Mutating a minibinder against an SRPBCC family protein

The target was an SRPBCC family protein from Pseudonocardia, possibly a single domain of it.

Target sequence: MPRLYVSGIVPAPVEEVWAKIRDFNEMPSWHSNVEKSSLDTGVSGAEVGAVRRLVLADGREALERLVALDDGDHTFTYKLIGSPFPGLRRYVATLRLAPVTGSNQTFLEWWSEYDADANDETSLAQTFTGAVYESGIKALQEYFTG

Starting binder sequence: MSDDDRPEVERLHARRTPDGAMEVEVLARYGDEYQYAKFEVPEGESVTVEVGGLRIDARFVDNFLRVFVRPADDDR

All structures and changes in binding described here were predicted by computer, and none was measured in the laboratory.

Trial 1. R15K+N63Q+F64N changed the binder's first strand, a loop and its sixth strand. The starting sequence, which served as the working design, could not be placed reliably on the target, so the old residues had no known partners. These mutations yielded a looser predicted binder. Its placement was also uncertain, leaving no contacts to explain the decline.

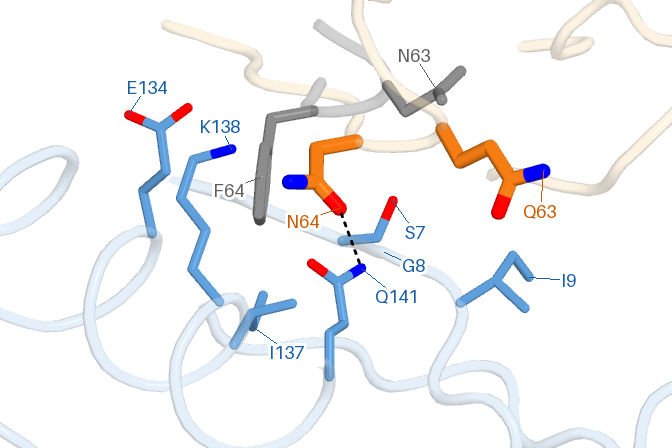
F64N and N63Q are shown with target S7, I9, E134 and I137, with old side chains in gray, new ones in orange and target residues in blue. Here and below, any dashes link polar atoms that lie close in one sampled model; some don't hold up in repeat predictions, and the text doesn't count them.

Trial 2. L65K+F68Y put a charge and a hydroxyl on two hydrophobic positions of the sixth strand, neither with an assignable contact. The predicted call was worse. No dependable binding arrangement emerged, and the effects of the two mutations could not be separated.

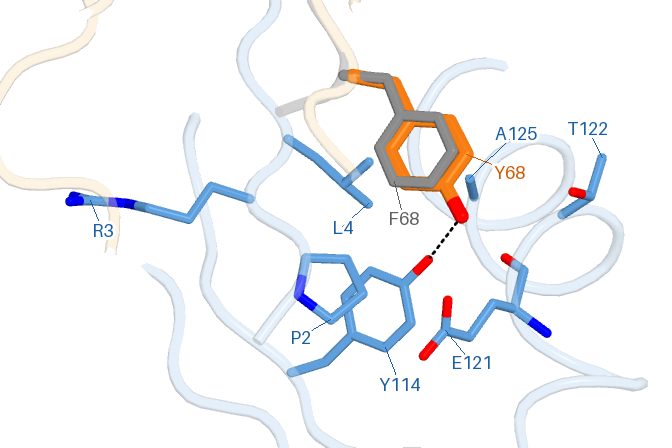
F68Y is shown with target L4, Y114, T122 and A125.

Trial 3. F64G+L65I removed an aromatic side chain and replaced the next leucine with its isomer, again at positions without established partners. Their predicted effect on binding was to weaken it. The complex remained ill defined. Glycine tends to destabilize strands, but that was only a possible cause.

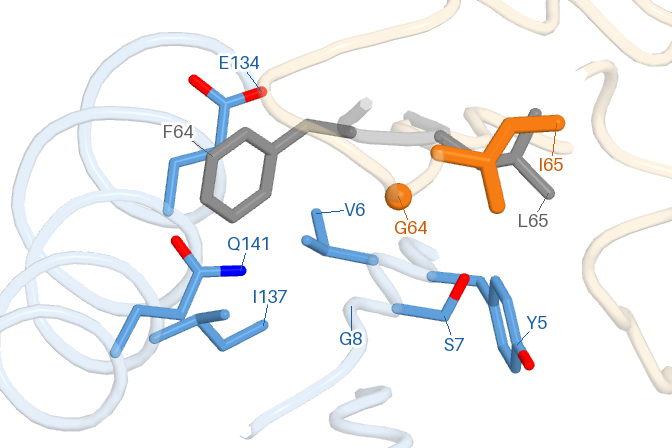
F64G and L65I are shown with target Y5, S7, E134 and I137.

Trial 4. G52A+F64I added a methyl group in a loop and exchanged the ring at 64 for a branched aliphatic side chain. Neither old residue had a known contact. Against the target, this variant was predicted to perform far better than the working design, and it took over that role. A well-defined complex appeared, with binder I64 resting against target helix residues E134 and I137, and the sixth strand joined by backbone hydrogen bonds to the target strand bearing R3, Y5 and S7. Isoleucine favors strands and plausibly suited the nonpolar surface of I137. A52 had no consistent contact, although an indirect contribution remained possible.

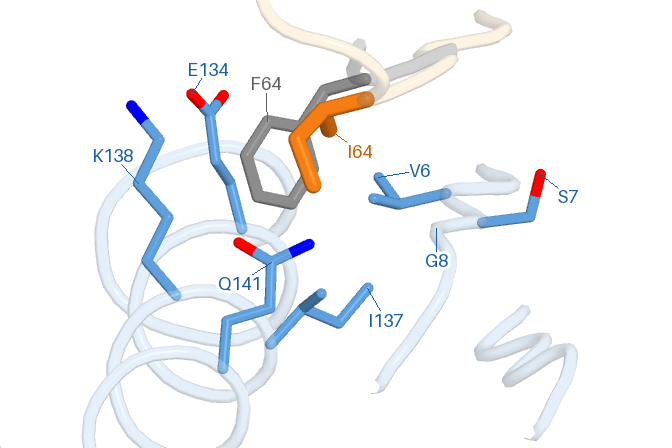
F64I is shown with target V6, E134, I137 and K138.

Trial 5. L12V+A14I+R76F altered two first-strand residues that lay against target Y5, along with the terminal arginine, which hydrogen-bonded to target N119. The result was a much looser predicted binder that could no longer be placed with confidence. A poorer fit around Y5 or the loss of arginine's polar group could each have contributed.

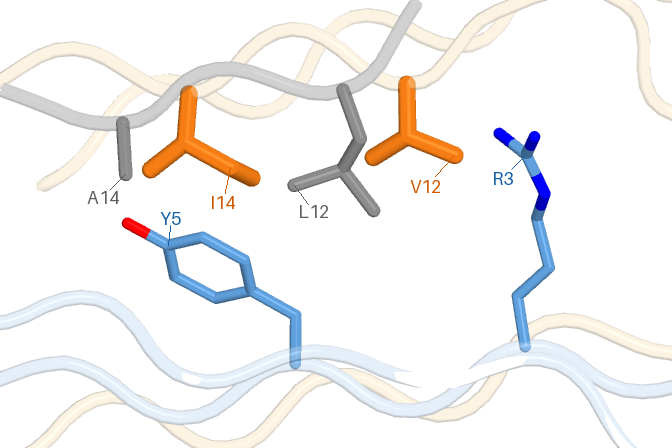
A14I and L12V are shown with target R3 and Y5.

Trial 6. L12G+I64L removed a side chain touching target Y5 and moved the branch point of the one touching E134 and I137. The predicted call was far worse, and the defined binding arrangement disappeared. Glycine could not cover the tyrosine ring, and leucine may have fitted the helix differently, but neither mutation was tested alone.

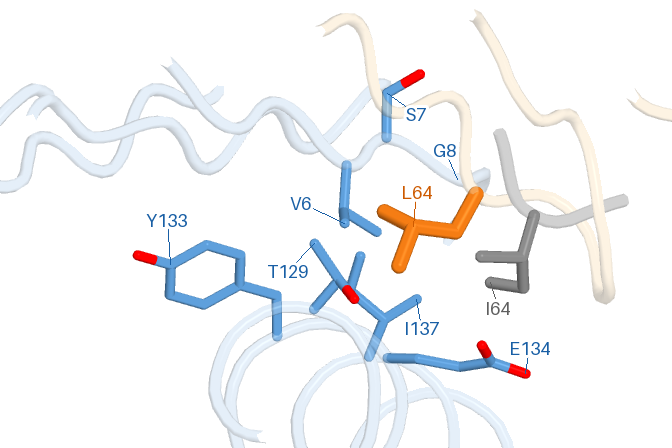
I64L is shown, with the variant laid onto the earlier design's pose, beside target V6, Y133, E134 and I137.

Trial 7. L12E+V69L changed the leucine against target Y5 and the valine whose backbone hydrogen-bonded to that of target R3. The predicted effect was to weaken binding greatly, and the binder's position became uncertain. A carboxylate may have been costly to bury beside Y5. Leucine could make the same backbone bond at 69, though it favors strands less than valine does.

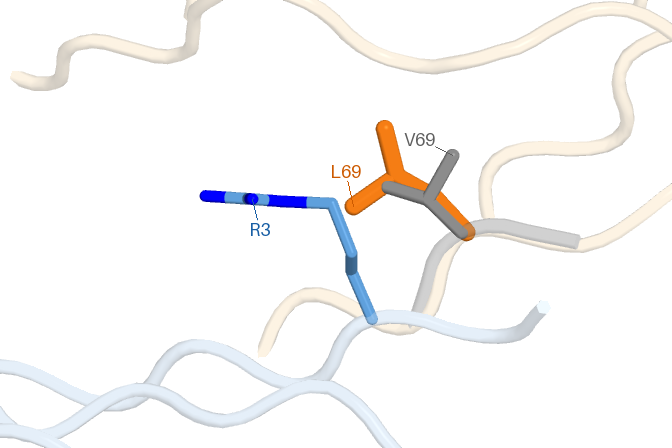
V69L is shown with target R3.

Trial 8. L65F enlarged a residue that leaned on target Y5 and shared a backbone hydrogen bond with S7. This variant was predicted to perform on par with the working design, and it was not adopted. F65 retained both interactions, and binder R16 gained contact with target I9. The position apparently accommodated either hydrophobic side chain, and the added contact brought no clear benefit.

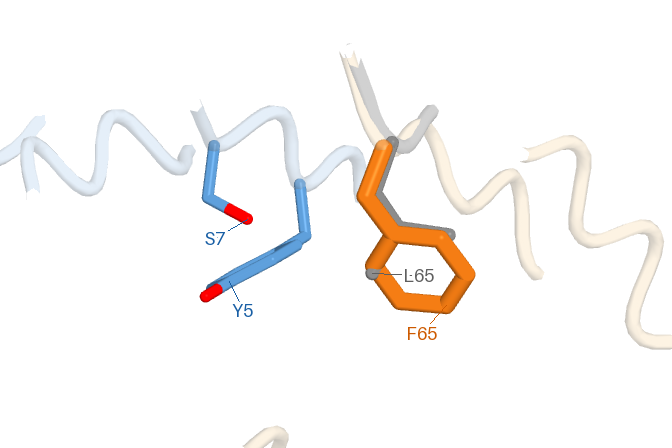
L65F is shown with target Y5 and S7.

Trial 9. H13W+I64Y introduced large rings in place of a histidine that only grazed target R96 and the isoleucine against E134 and I137. The pair yielded a much looser predicted binder with no trustworthy placement. Like the original phenylalanine, tyrosine may have been a poor shape for position 64, although the tryptophan could also have been responsible.

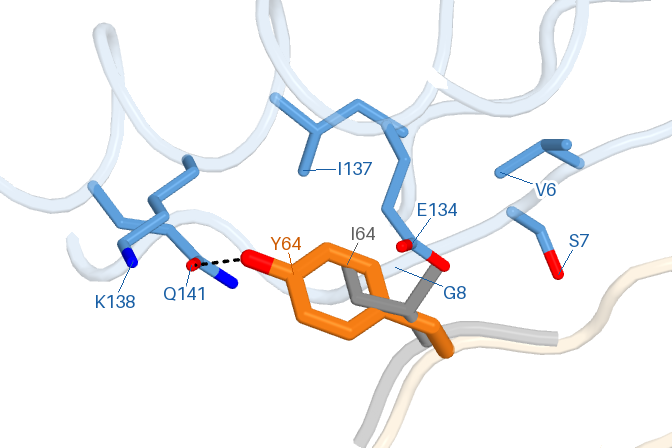
I64Y is shown with target V6, E134, I137 and K138.

Trial 10. A14F replaced the small side chain touching target Y5 with an aromatic ring. The predicted call was worse. F14 still met Y5, binder R59 gained a salt bridge to target E134, and binder I64 reached target K138, but binder L12 lost its contact with Y5. The ring probably rearranged the packing around the tyrosine, at a cost the new contacts did not repay.

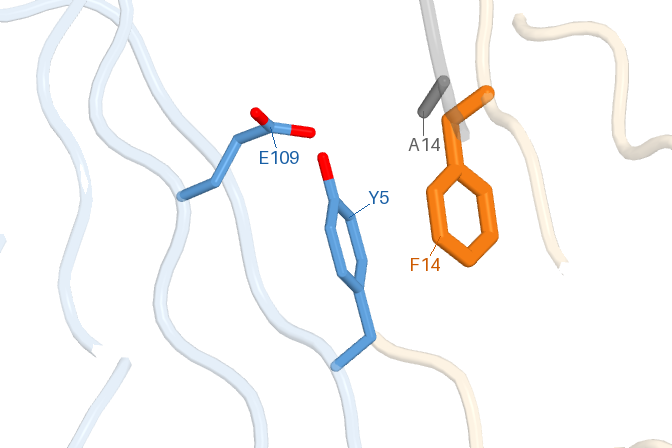
A14F is shown with target Y5 and E109.

Trial 11. P71L changed a proline at the end of the sixth strand that had no persistent contact with the target. Its predicted effect was to strengthen binding, and it entered the working design. L71 had no persistent contact either, so contacts did not explain the gain. Replacing proline restores a backbone NH and relaxes the local geometry, which may have helped the strand settle against the target.

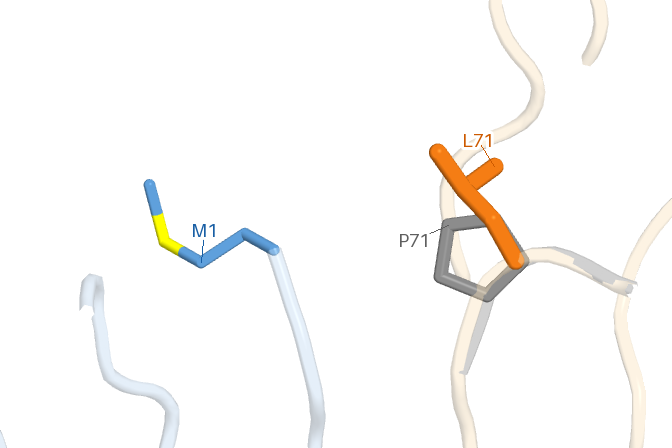
P71L is shown with target M1.

Trial 12. R6I+L65Y+F68T changed a loop arginine with no regular partner, the leucine at target Y5 and S7, and the phenylalanine nestled against target L4, T122 and A125. The variant was predicted to perform far worse than the working design, and its placement was unreliable. F68 had spanned a target strand and helix, and threonine was probably too small to do so, though the other mutations may have shared the blame.

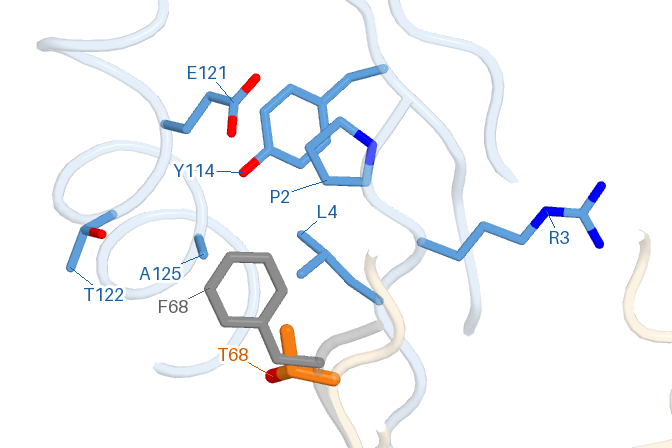
F68T is shown with target L4, T122 and A125.

Trial 13. L12W substituted the largest aromatic side chain for the leucine on target Y5. It yielded a much looser predicted binder. Yet W12 touched target R3, L4 and W111 as well as Y5, so a wider footprint did not guarantee improvement. The contacts gave no clear cause, though the ring may have fitted awkwardly among the binder residues then surrounding it.

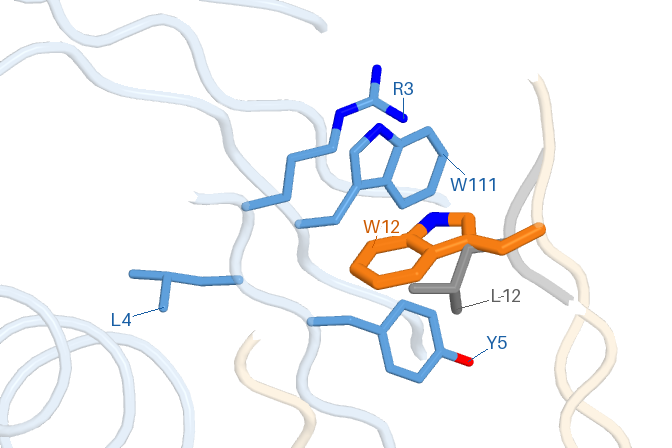
L12W is shown with target R3, L4, Y5 and W111.

Trial 14. V9I+F68L enlarged the valine against target R3 and shrank the residue against L4, T122 and A125. The predicted call was far worse. Binder I9 kept the R3 contact and added a hydrogen bond involving backbone, while L68 touched A125 and T129 but left L4 and T122. Elsewhere, binder M22 met target I9, and binder D62 and N63 made backbone-mediated hydrogen bonds to target Q141 and I9, respectively. Binder V69, however, lost its backbone bond to R3. The pairing seemed to have loosened at the R3 end, perhaps for want of the ring at 68.

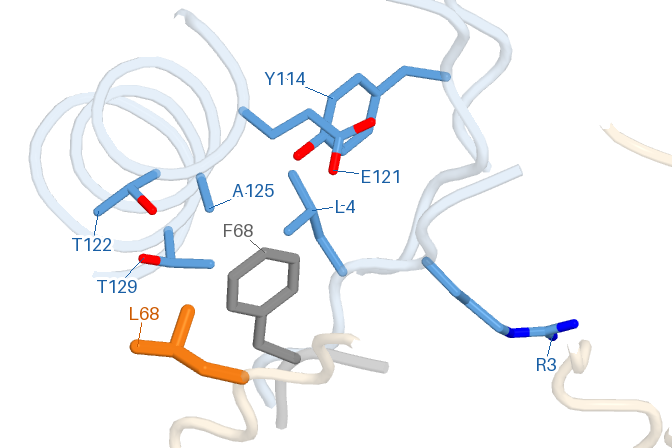
F68L is shown with target L4, T122, A125 and T129.

Trial 15. I64V trimmed a single carbon from the side chain against target E134 and I137. Its predicted effect was to weaken binding greatly, and the complex lost its definition. Because this mutation stood alone, it showed that the choice of isoleucine mattered. Valine is also hydrophobic and favors strands, so isoleucine's extra reach toward the helix was the likely difference.

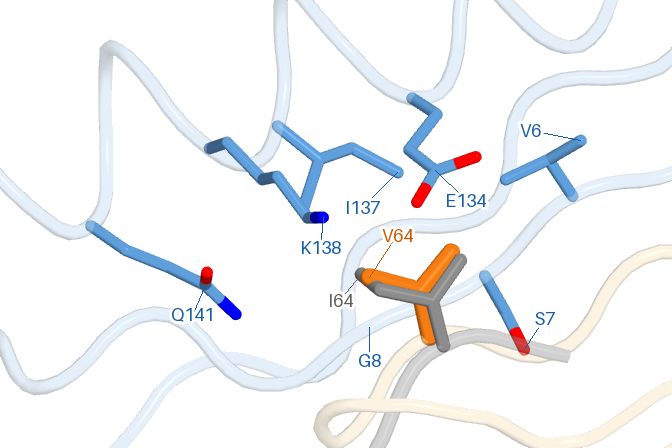
I64V is shown with target V6, E134 and I137.

Trial 16. M22Y+F68R changed the second-strand methionine touching target F107 and the phenylalanine against L4, T122 and A125. This variant was predicted to perform far worse than the working design, with no credible placement. Arginine plausibly suited that uncharged patch poorly, and a rigid tyrosine may have adapted to F107 less readily than methionine.

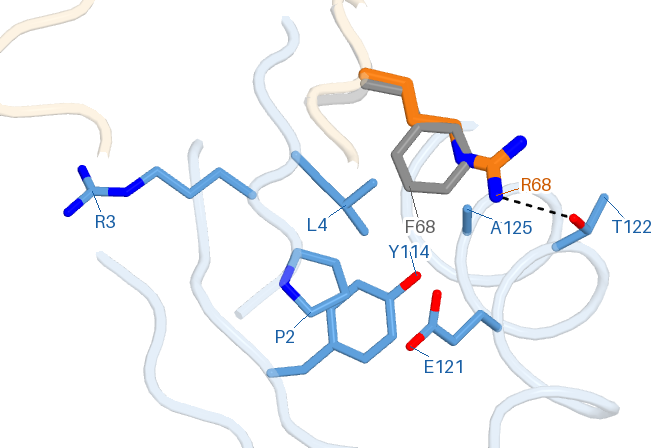
F68R is shown with target L4, E121, T122 and A125.

Trial 17. V9W+A14F+V67E changed the valine against target R3 and two residues against Y5, of which V67 also bonded to the Y5 backbone. Together they yielded a much looser predicted binder whose position was unresolved. A14F had already been unfavorable alone, and more bulk at 9 or a charge beside the tyrosine may have compounded the problem.

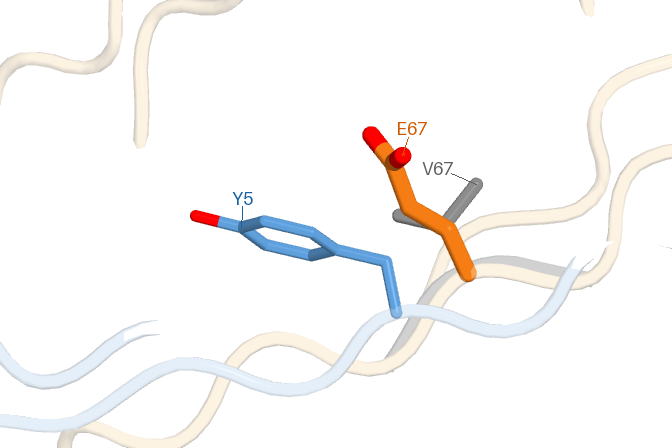
V67E is shown with target Y5.

Trial 18. L12W+L65F+V67M enlarged three residues that all touched target Y5, with L65 and V67 also making backbone hydrogen bonds to S7 and Y5, respectively. The predicted call was better, and all three joined the working design. W12 lay against target R3, Y5 and W111, while F65 and M67 preserved their predecessors' interactions. Alone, L12W had been strongly unfavorable and L65F roughly neutral, so the value of tryptophan depended on its neighbors. Flexible methionine may have let the larger rings settle around Y5, but V67M was never tested separately.

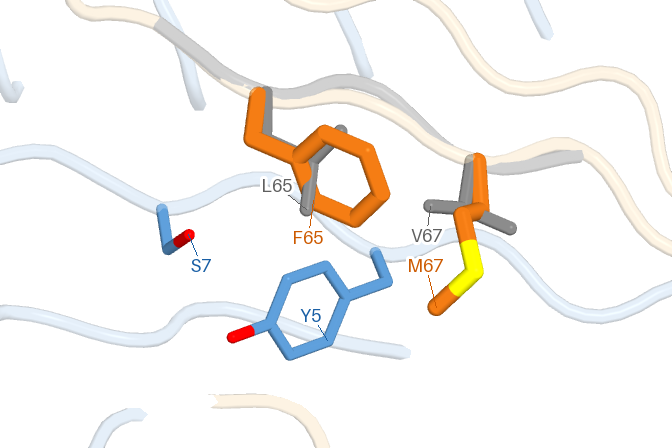
L65F and V67M are shown with target Y5 and S7.

Trial 19. V9K+M22I+F65M changed the valine that touched and hydrogen-bonded to target R3, the methionine against F107, and the phenylalanine at Y5 and S7. The predicted effect was to weaken binding greatly, and the binder could not be placed reliably. Lysine may have been repelled by R3, while the other mutations may have disturbed hydrophobic packing. None was kept.

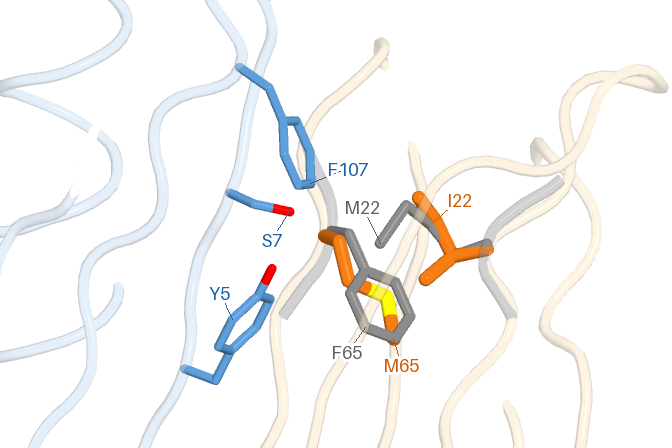
F65M and M22I are shown with target Y5, S7 and F107.

The best design overall came from trial 18 and carried L12W+G52A+F64I+L65F+V67M+P71L. It had a confidently modelled interface and was predicted to bind far better than the starting design.

Final binder sequence: MSDDDRPEVERWHARRTPDGAMEVEVLARYGDEYQYAKFEVPEGESVTVEVAGLRIDARFVDNIFRMFVRLADDDR

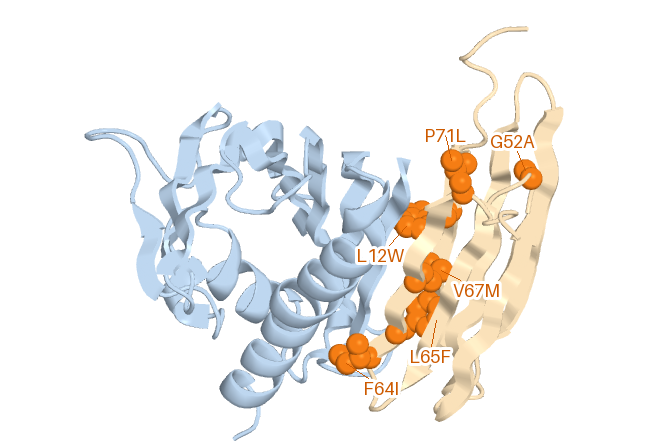
The whole final complex is shown with the target in pale blue, the binder in pale orange and the side chains that differ from the start as orange spheres.

The predictions favored a binder that paired a strand with the target's own, through backbone hydrogen bonds from binder 65, 67 and 69 to target S7, Y5 and R3. Toward the helices, they favored isoleucine at 64 against E134 and I137, where even valine fell far short. They also favored keeping phenylalanine at 68 against L4, T122 and A125, although its replacements were only tried alongside other mutations. Between these positions, binder R66 touched target V6, hydrogen-bonded to T129 and formed a salt bridge with E134, but it was never varied.

Around target Y5, the predictions favored a matched hydrophobic set of W12, F65 and M67, with a small alanine at 14. Binder V9 against target R3, R16 against I9 and M22 against F107 completed the interface, and leucine was preferred to proline at 71 despite making no steady contact. The changes to avoid were a ring at 14, tryptophan at 12 without suitable neighbors, and departures from isoleucine at 64. On the weaker evidence of combined mutations, the predictions also disfavored charges at the hydrophobic contacts and smaller side chains at 12 or 68.